# Design review: a minibinder against a bacterial glycosyl hydrolase

The binder covers a mostly helical surface near the C-terminus of a bacterial glycosyl hydrolase, where small and hydrophobic residues lie among charged and polar ones. It is a 71-residue minibinder that meets this surface with two helices. All structures and binding effects described here are computed predictions, not experimental measurements.

Target sequence: MNAIDTILDEIIRREGGYVNHPADRGGPTNFGITAQTLGNWRQLGRPATAAEVQALTETEARAIYRQQYITGPGFEAVTHPALLHLLVDAAVHSGPKRAVQWLQTALGVAADGVIGPKTRAALAAADQGVLYGKVLGQRLRHLGRLITNDPKQSAFAAGWMNRMAEFVEGTV

Starting binder: PRLFDLDDPDDRRLFDELFPLRDLAIEALVAILRKYGGARHRRLRQAVLRVMRKLAEIFPGFDARDYEAIR

Predicted starting complex, target first:
């Protein structure tokens, strides 16, 4: 199993199966995929129905996550498995643009949030193990500022810090 | 688990490149402990100290116990 497949398996397990609680105004989800996301992906011109969400296969959910958080951002250019995992986790949590910007800052190139030819060339020349530490440090600084500047974030902060401890270990 | 052996000259050079990163990460973690280190945020404090202990495993000469007294 390659690094991308391992990352996608983790996301799918973490998000869990079908949920459609009547009190949940967000509507049905399956593998964390919403009716709106599935409708857009399938080009239905409407949100998917609850039945369509419930029938969503793991295979299609993996394709959606791969496009949104790996292929779309251009993270296939990252060859170091641990760095790829850290960047994809960051993209899911903080958005793909911010994750790309952290990578670009670590590389010393313009942090415009788009992996273009200059970023790909710098990435191919870099020691990606060293980039892991530089990206992790930026992510830790970002989360620290988020937690300290917004009291509402303190409710989620322990989970975020436990997640970061796993990346420090290199065992996620 | 250690990224660097400081007795190895190549690892020492790479460690020096990462040194500002360690300081920035520690500063962020200390800021969290100063704001949320009390008993009302026990889970957050424990999670932050867990990160600091794991950083100590990576950076020889760094001791997470120096930060356990922050309140």
């Amino acid at each position: 199993m390659n690094a991308i497949d391992t990352i996608l398996d983790e996301i799918i397990r973490r998000e869990g199966g079908y949920v459609n609680h009547p009190a949940d105004r967000g509507g049905p989800t399956n593998f964390g995929i919403t009716a709106q996301t599935l409708g857009n992906w399938r080009q239905l011109g409407r949100p998917a129905t609850a039945a369509e969400v419930q029938a969503l296969t793991e295979t299609e959910a993996r394709a959606i996550y791969r496009q949104q958080y790996i292929t779309g951002p251009g993270f296939e250019a990252v060859t170091h498995p641990a760095l790829l995992h850290l960047l994809v986790d960051a993209a899911v949590h903080s958005g793909p643009k911010r994750a790309v910007q952290w990578l670009q800052t670590a590389l010393g190139v313009a942090a415009d949030g788009v992996i273009g030819p200059k970023t790909r060339a710098a990435l191919a020349a870099a020691d990606q193990g060293v980039l892991y530490g530089k990206v992790l440090g930026q992510r830790l600084r970002h989360l620290g500022r988020l937690i300290t500047n917004d009291p509402k974030q303190s409710a989620f902060a322990a989970g975020w810090m436990n997640r970061m401890a796993e990346f420090v270990e290199g065992t996620v | 688990p250690r990224l660097f052996d400081l007795d190895d000259p190549d690892d020492r050079r790479l460690f020096d490149e990462l040194f500002p990163l360690r300081d920035l990460a520690i500063e962020a973690l200390v800021a969290i402990l100063r704001k949320y280190g009390g008993a009302r945020h026990r889970r957050l404090r424990q999670a932050v100290l867990r990160v600091m202990r794991k950083l100590a495993e990576i950076f020889p000469g760094f001791d997470a116990r120096d930060y356990e007294a922050i309140r």

At the start, binder helix 1 runs along the target from V130 to T148, while helix 2 covers the stretch from A157 to E169. Each mutant is built on, and compared with, the current lead, initially the starting binder.

## 1. I26V

I26V comes out ahead in the prediction and becomes the current lead. Neither side chain at this helix 1 position keeps a hold on the target. Binder L18 gains packing against target G133, so the smaller valine may act indirectly, by adjusting how the helix sits.

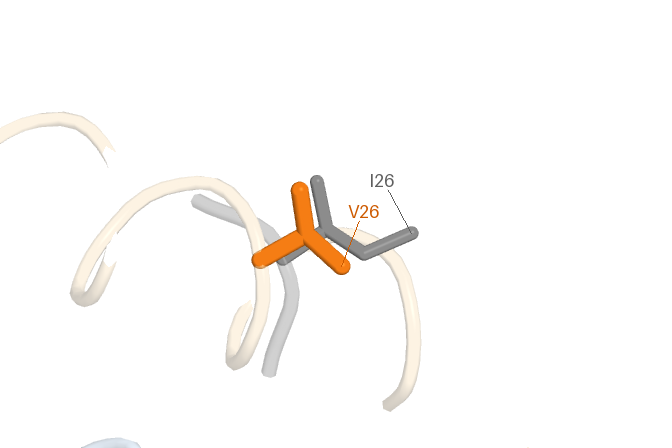
I26V has no target residue near enough to draw; close-ups show the old side chain in gray, the new in orange and target residues in blue. Each close-up shows one of several predicted models, with close polar atoms joined by dashes; the text counts only contacts that most of the models share.

## 2. L55F

The prediction puts L55F behind, and leucine stays. On helix 2, L55 rests against target V168. Phenylalanine keeps that contact and reaches target L140, while binder L3 picks up target Y132. These additions do not explain the setback, though the rigid ring may fit less comfortably.

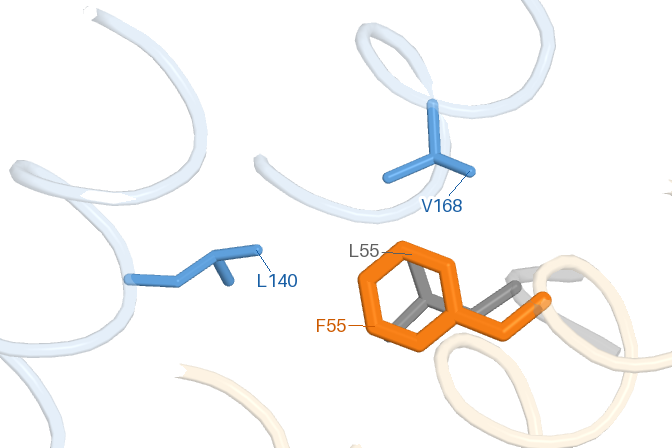
L55F with target L140 and V168.

## 3. L44E

L44E falls far behind in the prediction and is dropped. This helix 2 leucine covers target A157 and A158, whereas the mutant cannot be placed reliably. Two alanines offer nothing to balance a charge, so the cost of stripping water from glutamate is a likely cause.

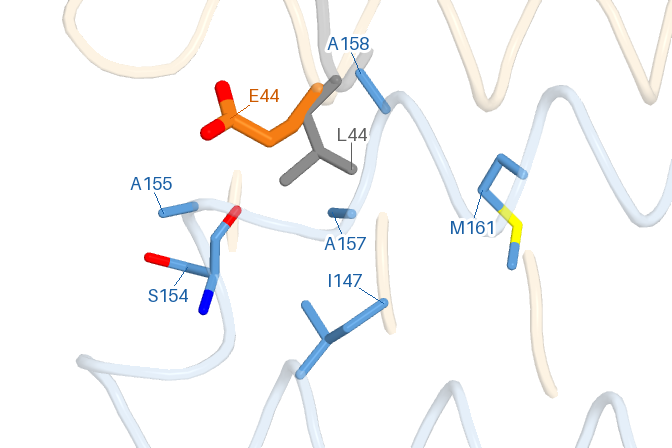
L44E with target I147, S154, A155, A157, A158 and M161.

## 4. F4L

F4L comes out far ahead in the prediction and joins I26V in the current lead. In the binder's N-terminal loop, phenylalanine has no lasting target contact, and leucine only grazes target V172. Binder I58 gains target T171, while binder L14 loses target V130. The smaller side chain may let the binder settle against the target's C-terminus, but these modest shifts hardly account for so large a gain.

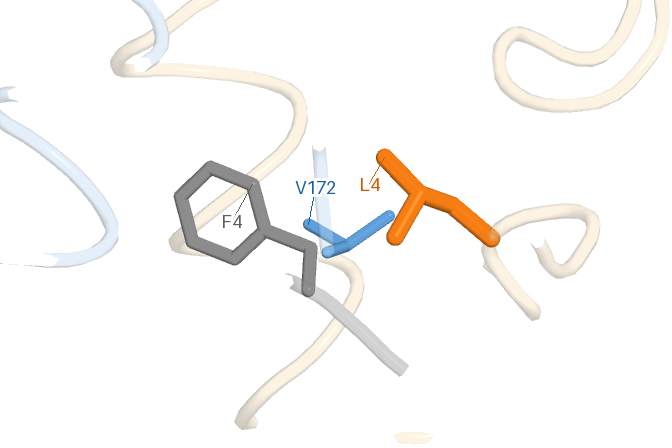
F4L beside target V172, with the old binder laid onto the new pose.

## 5. L29G and G37P

Together, L29G and G37P move ahead in the prediction, and both are carried forward. Glycine removes a faint contact between helix 1 and target M161, while loop position 37 has no consistent target contact before or after.

Elsewhere, binder L21, L24 and I32 gain target G133, G137 and M161, respectively, and binder L18, A25 and I32 lose target G133, L140 and T148. Helix 1 may be reseating, and proline may stiffen the following loop, but neither mutation can be credited alone.

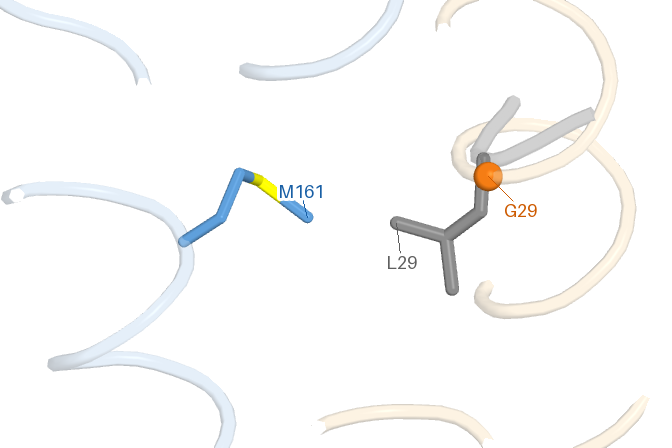
L29G with target M161.

## 6. R2N and L18I

The mutant carrying R2N and L18I lands behind in the prediction, so neither is kept. Loop residue 2 loses its light touch on target V172. On helix 1, residue 18 trades glancing contacts with target V130, G133, T171 and V172 for firmer packing on V130 alone.

Binder L3 gains target V172 and binder E17 forms a salt bridge with target K134, while binder P1 leaves target E169. These mixed changes do not single out a cause.

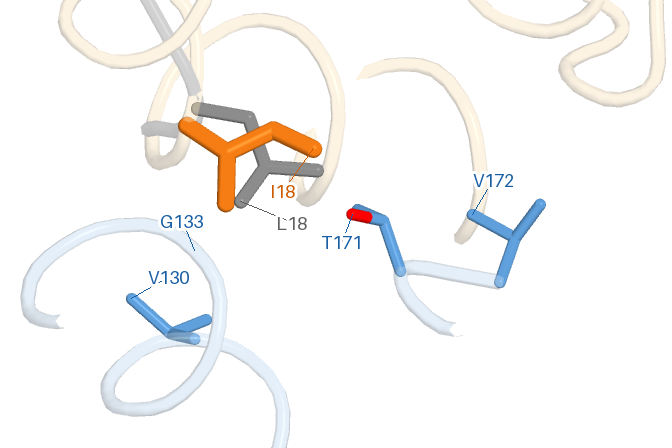
L18I with target V130, G133, T171 and V172.

## 7. A28D

A28D comes out behind in the prediction and is set aside. The helix 1 alanine brushes target L140, R141 and G144. Aspartate presses against the last two and forms a salt bridge with R141. Binder E17 and E27 also gain salt bridges, to target K134 and R141, and binder L18 regains target G133.

However, binder L21 loses target G133 and T171, and binder I32 loses target G144. The new charge pairs may not repay this disturbed packing and the partial burial of a carboxylate.

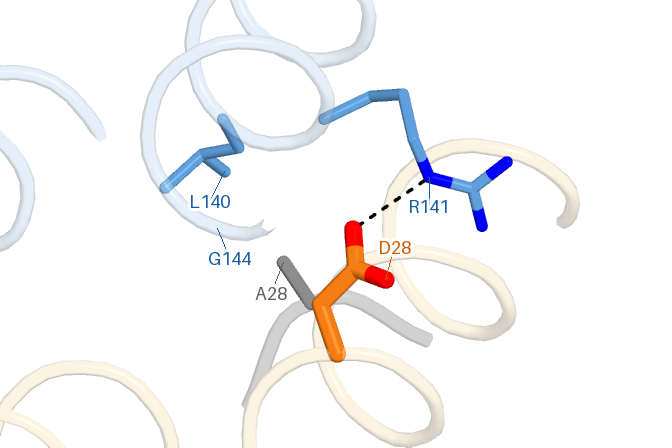
A28D with target L140, R141 and G144.

## 8. L55D and I58T

Combining L55D with I58T leaves the mutant far behind in the prediction, and the current lead stands. Both original helix 2 residues lie against target V168, with I58 also covering target T171 and V172. No dependable bound arrangement emerges for the mutant. Making this hydrophobic pair polar probably undoes the packing, although each mutation's share is unknown.

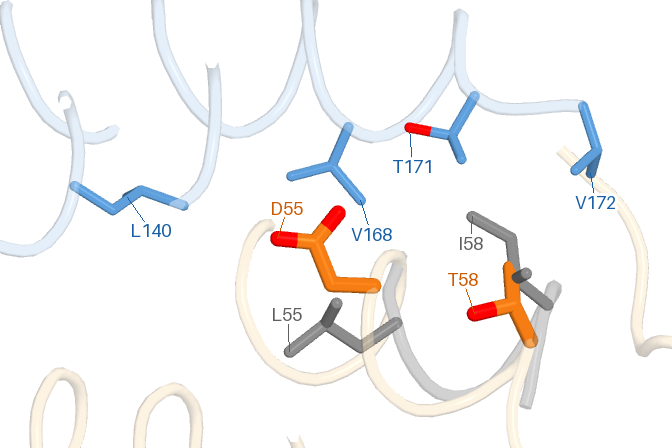
L55D and I58T laid onto the earlier design's pose, with target L140, V168, T171 and V172.

## 9. I58L

I58L finishes about level in the prediction and is not adopted. Leucine retains target T171 but gives up V168 and V172, and binder L14 replaces binder L4 against target V172. A similar hydrophobic side chain seems acceptable here, perhaps because neighbours compensate.

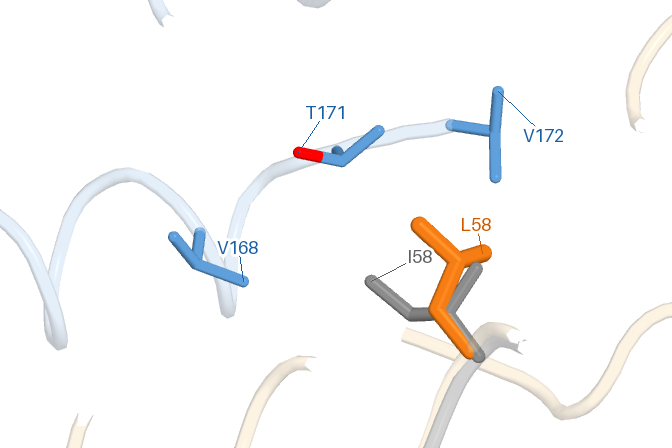
I58L with target V168, T171 and V172.

## 10. R50N

With R50N, the prediction is essentially unchanged, so arginine remains. On helix 2, R50 hydrogen-bonds to target N162 and leans on target A165. Asparagine preserves only the hydrogen bond, and binder A47 also loses its packing on N162. The bond may matter more than arginine's length or charge.

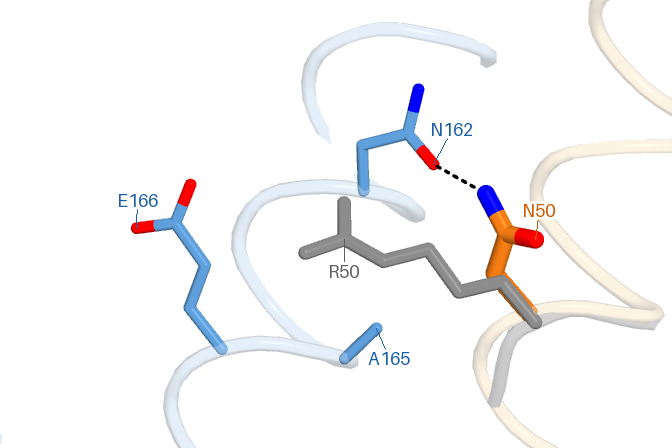
R50N with target N162, A165 and E166.

## 11. R2M

R2M roughly ties with the current lead in the prediction and is not retained. The loop arginine's marginal contact with target V172 disappears, as does the packing of binder L4 and I58 on that residue. These particular contacts appear dispensable.

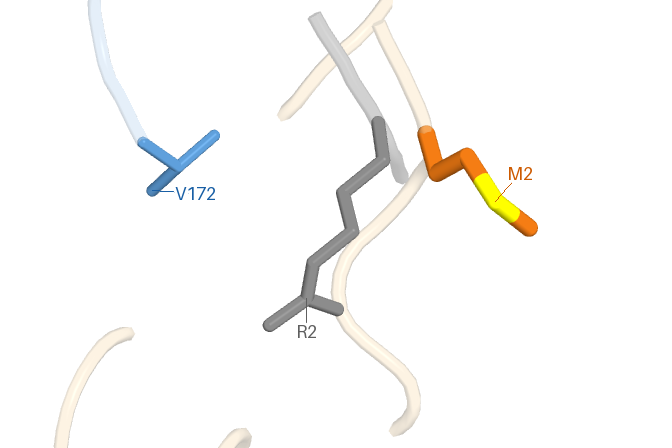
R2M with target V172.

## 12. E27D

The prediction places E27D neither ahead nor behind, and glutamate stays. From helix 1, E27 just reaches target R141 and R145, while the shorter aspartate holds no stable contact. Despite the opposite charges, these fleeting encounters seem to contribute little.

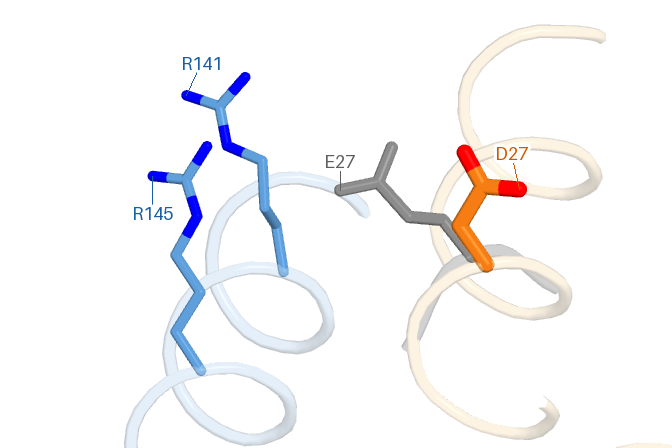
E27D with target R141 and R145.

## 13. L21D and H41F

L21D and H41F together drop far behind in the prediction, and both are discarded. L21 on helix 1 nestles against target G133, L136 and T171, whereas loop residue H41 only skims target S154. The mutant's position on the target is uncertain. A charge in leucine's largely nonpolar setting is the likelier problem, but H41F cannot be cleared.

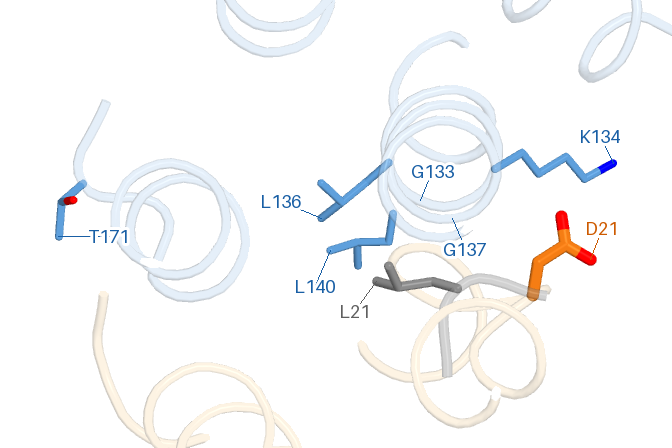
L21D with target G133, K134, L136, G137, L140 and T171.

## 14. R43K

R43K runs about even in the prediction, leaving the current lead in place. Both side chains make only slight contact from helix 2 to target A158, consistent with a peripheral position that tolerates swapping one positive residue for another.

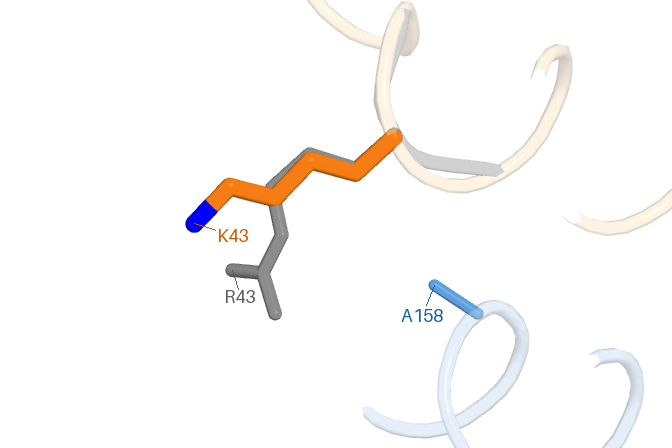
R43K with target A158.

## 15. R50Y

R50Y ends up far behind in the prediction and is rejected. Arginine offers a hydrogen bond to target N162 and packing on target A165, while the tyrosine mutant yields no trustworthy complex. Since neutral asparagine is tolerated, lost charge alone is an unlikely explanation. The bulky ring may fail to fit or to preserve the hydrogen bond.

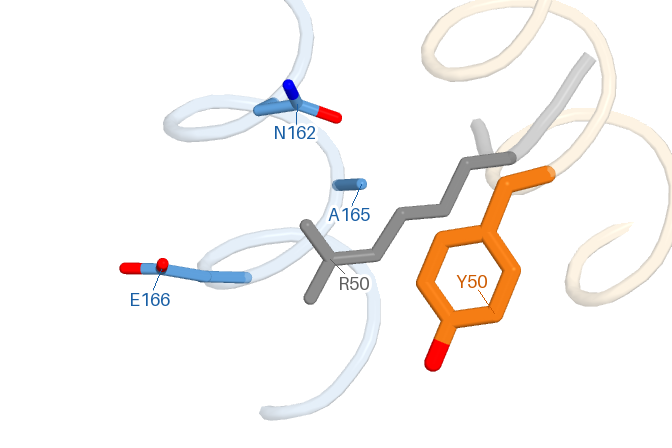
R50Y laid onto the earlier design's pose, with target N162, A165 and E166.

## 16. L24D

L24D comes out about level in the prediction and is not carried forward. Like leucine, aspartate at this helix 1 position sits against target G137 and R141, and it adds a salt bridge to R141. That pairing may offset the cost of bringing a charge into the interface, without a net benefit.

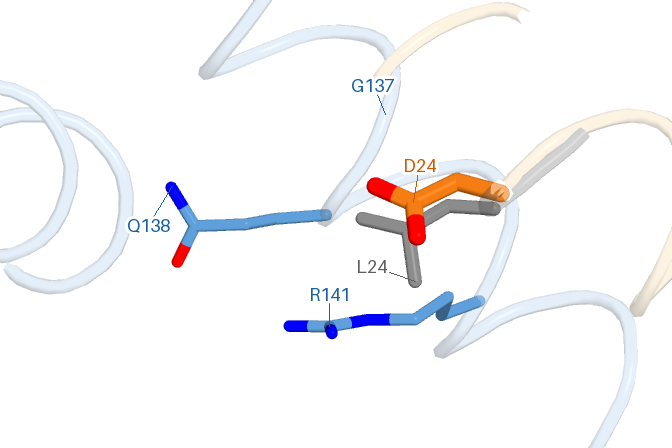
L24D with target G137, Q138 and R141.

## 17. K35L

The prediction puts K35L far behind, so lysine is kept. At the end of helix 1, K35 lies against target T148, but the mutant has no well-defined placement. That contact alone does not explain the size of the loss. Lysine may suit a partly exposed site because its chain can pack while its charged tip stays in water.

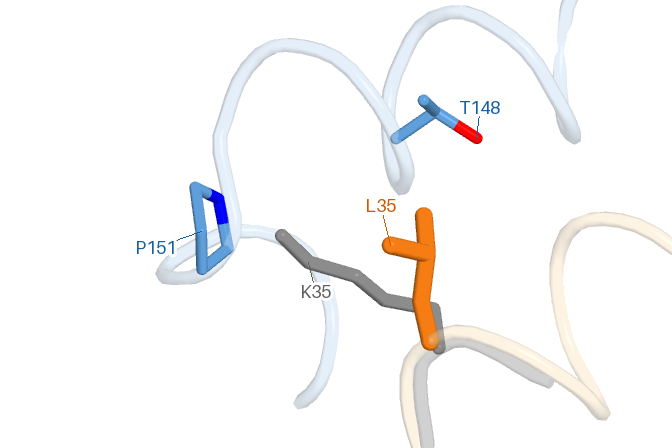
K35L with target T148 and P151.

## The final lead

The best design is the mutant from step 5, carrying F4L, I26V, L29G and G37P. It comes out far ahead of the starting binder in the prediction, with a confidently modelled interface.

Final binder: PRLLDLDDPDDRRLFDELFPLRDLAVEAGVAILRKYPGARHRRLRQAVLRVMRKLAEIFPGFDARDYEAIR

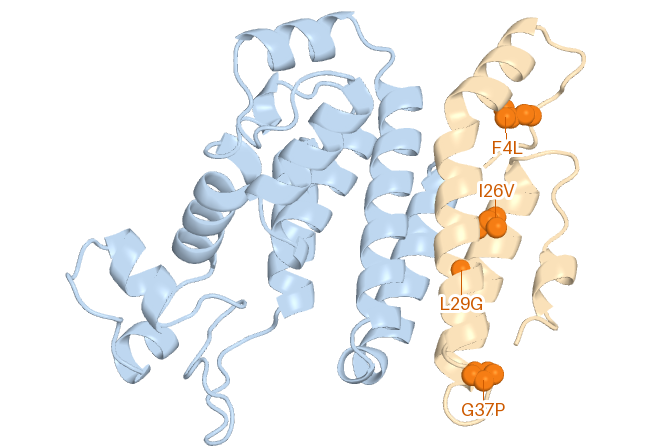
The final complex, with the target in pale blue, the binder in pale orange and side chains that differ from the start as orange spheres.

## What this target wants from a binder

The predictions favor aliphatic packing along both binder helices. On helix 1, L21 covers target G133, L136 and T171, and I32 covers target G144, I147 and M161. On helix 2, L44 meets target A157 and A158, binder A47, V48 and V51 gather around target M161, and binder L55 and I58 cover target V168.

Around this core, the predictions favor lysine at binder position 35, and arginine or asparagine at 50 to hydrogen-bond with target N162. Binder Y36 also hydrogen-bonds to the backbone of target I147, and binder K54 pairs with target E169. Like binder positions 32, 47, 48 and 51, these last two are untested by mutation. Away from the main contacts, the favored binder residues are L4, V26 and the combination of G29 with P37.

Glutamate at binder position 44, tyrosine at 50, phenylalanine at 55 and leucine at 35 are all disfavored. Aspartate at 21 or 55 is also suspect, though tested only in double mutants. Added salt bridges to target R141 bring no predicted advantage: aspartate is tolerated at binder position 24, while alanine is preferred at 28.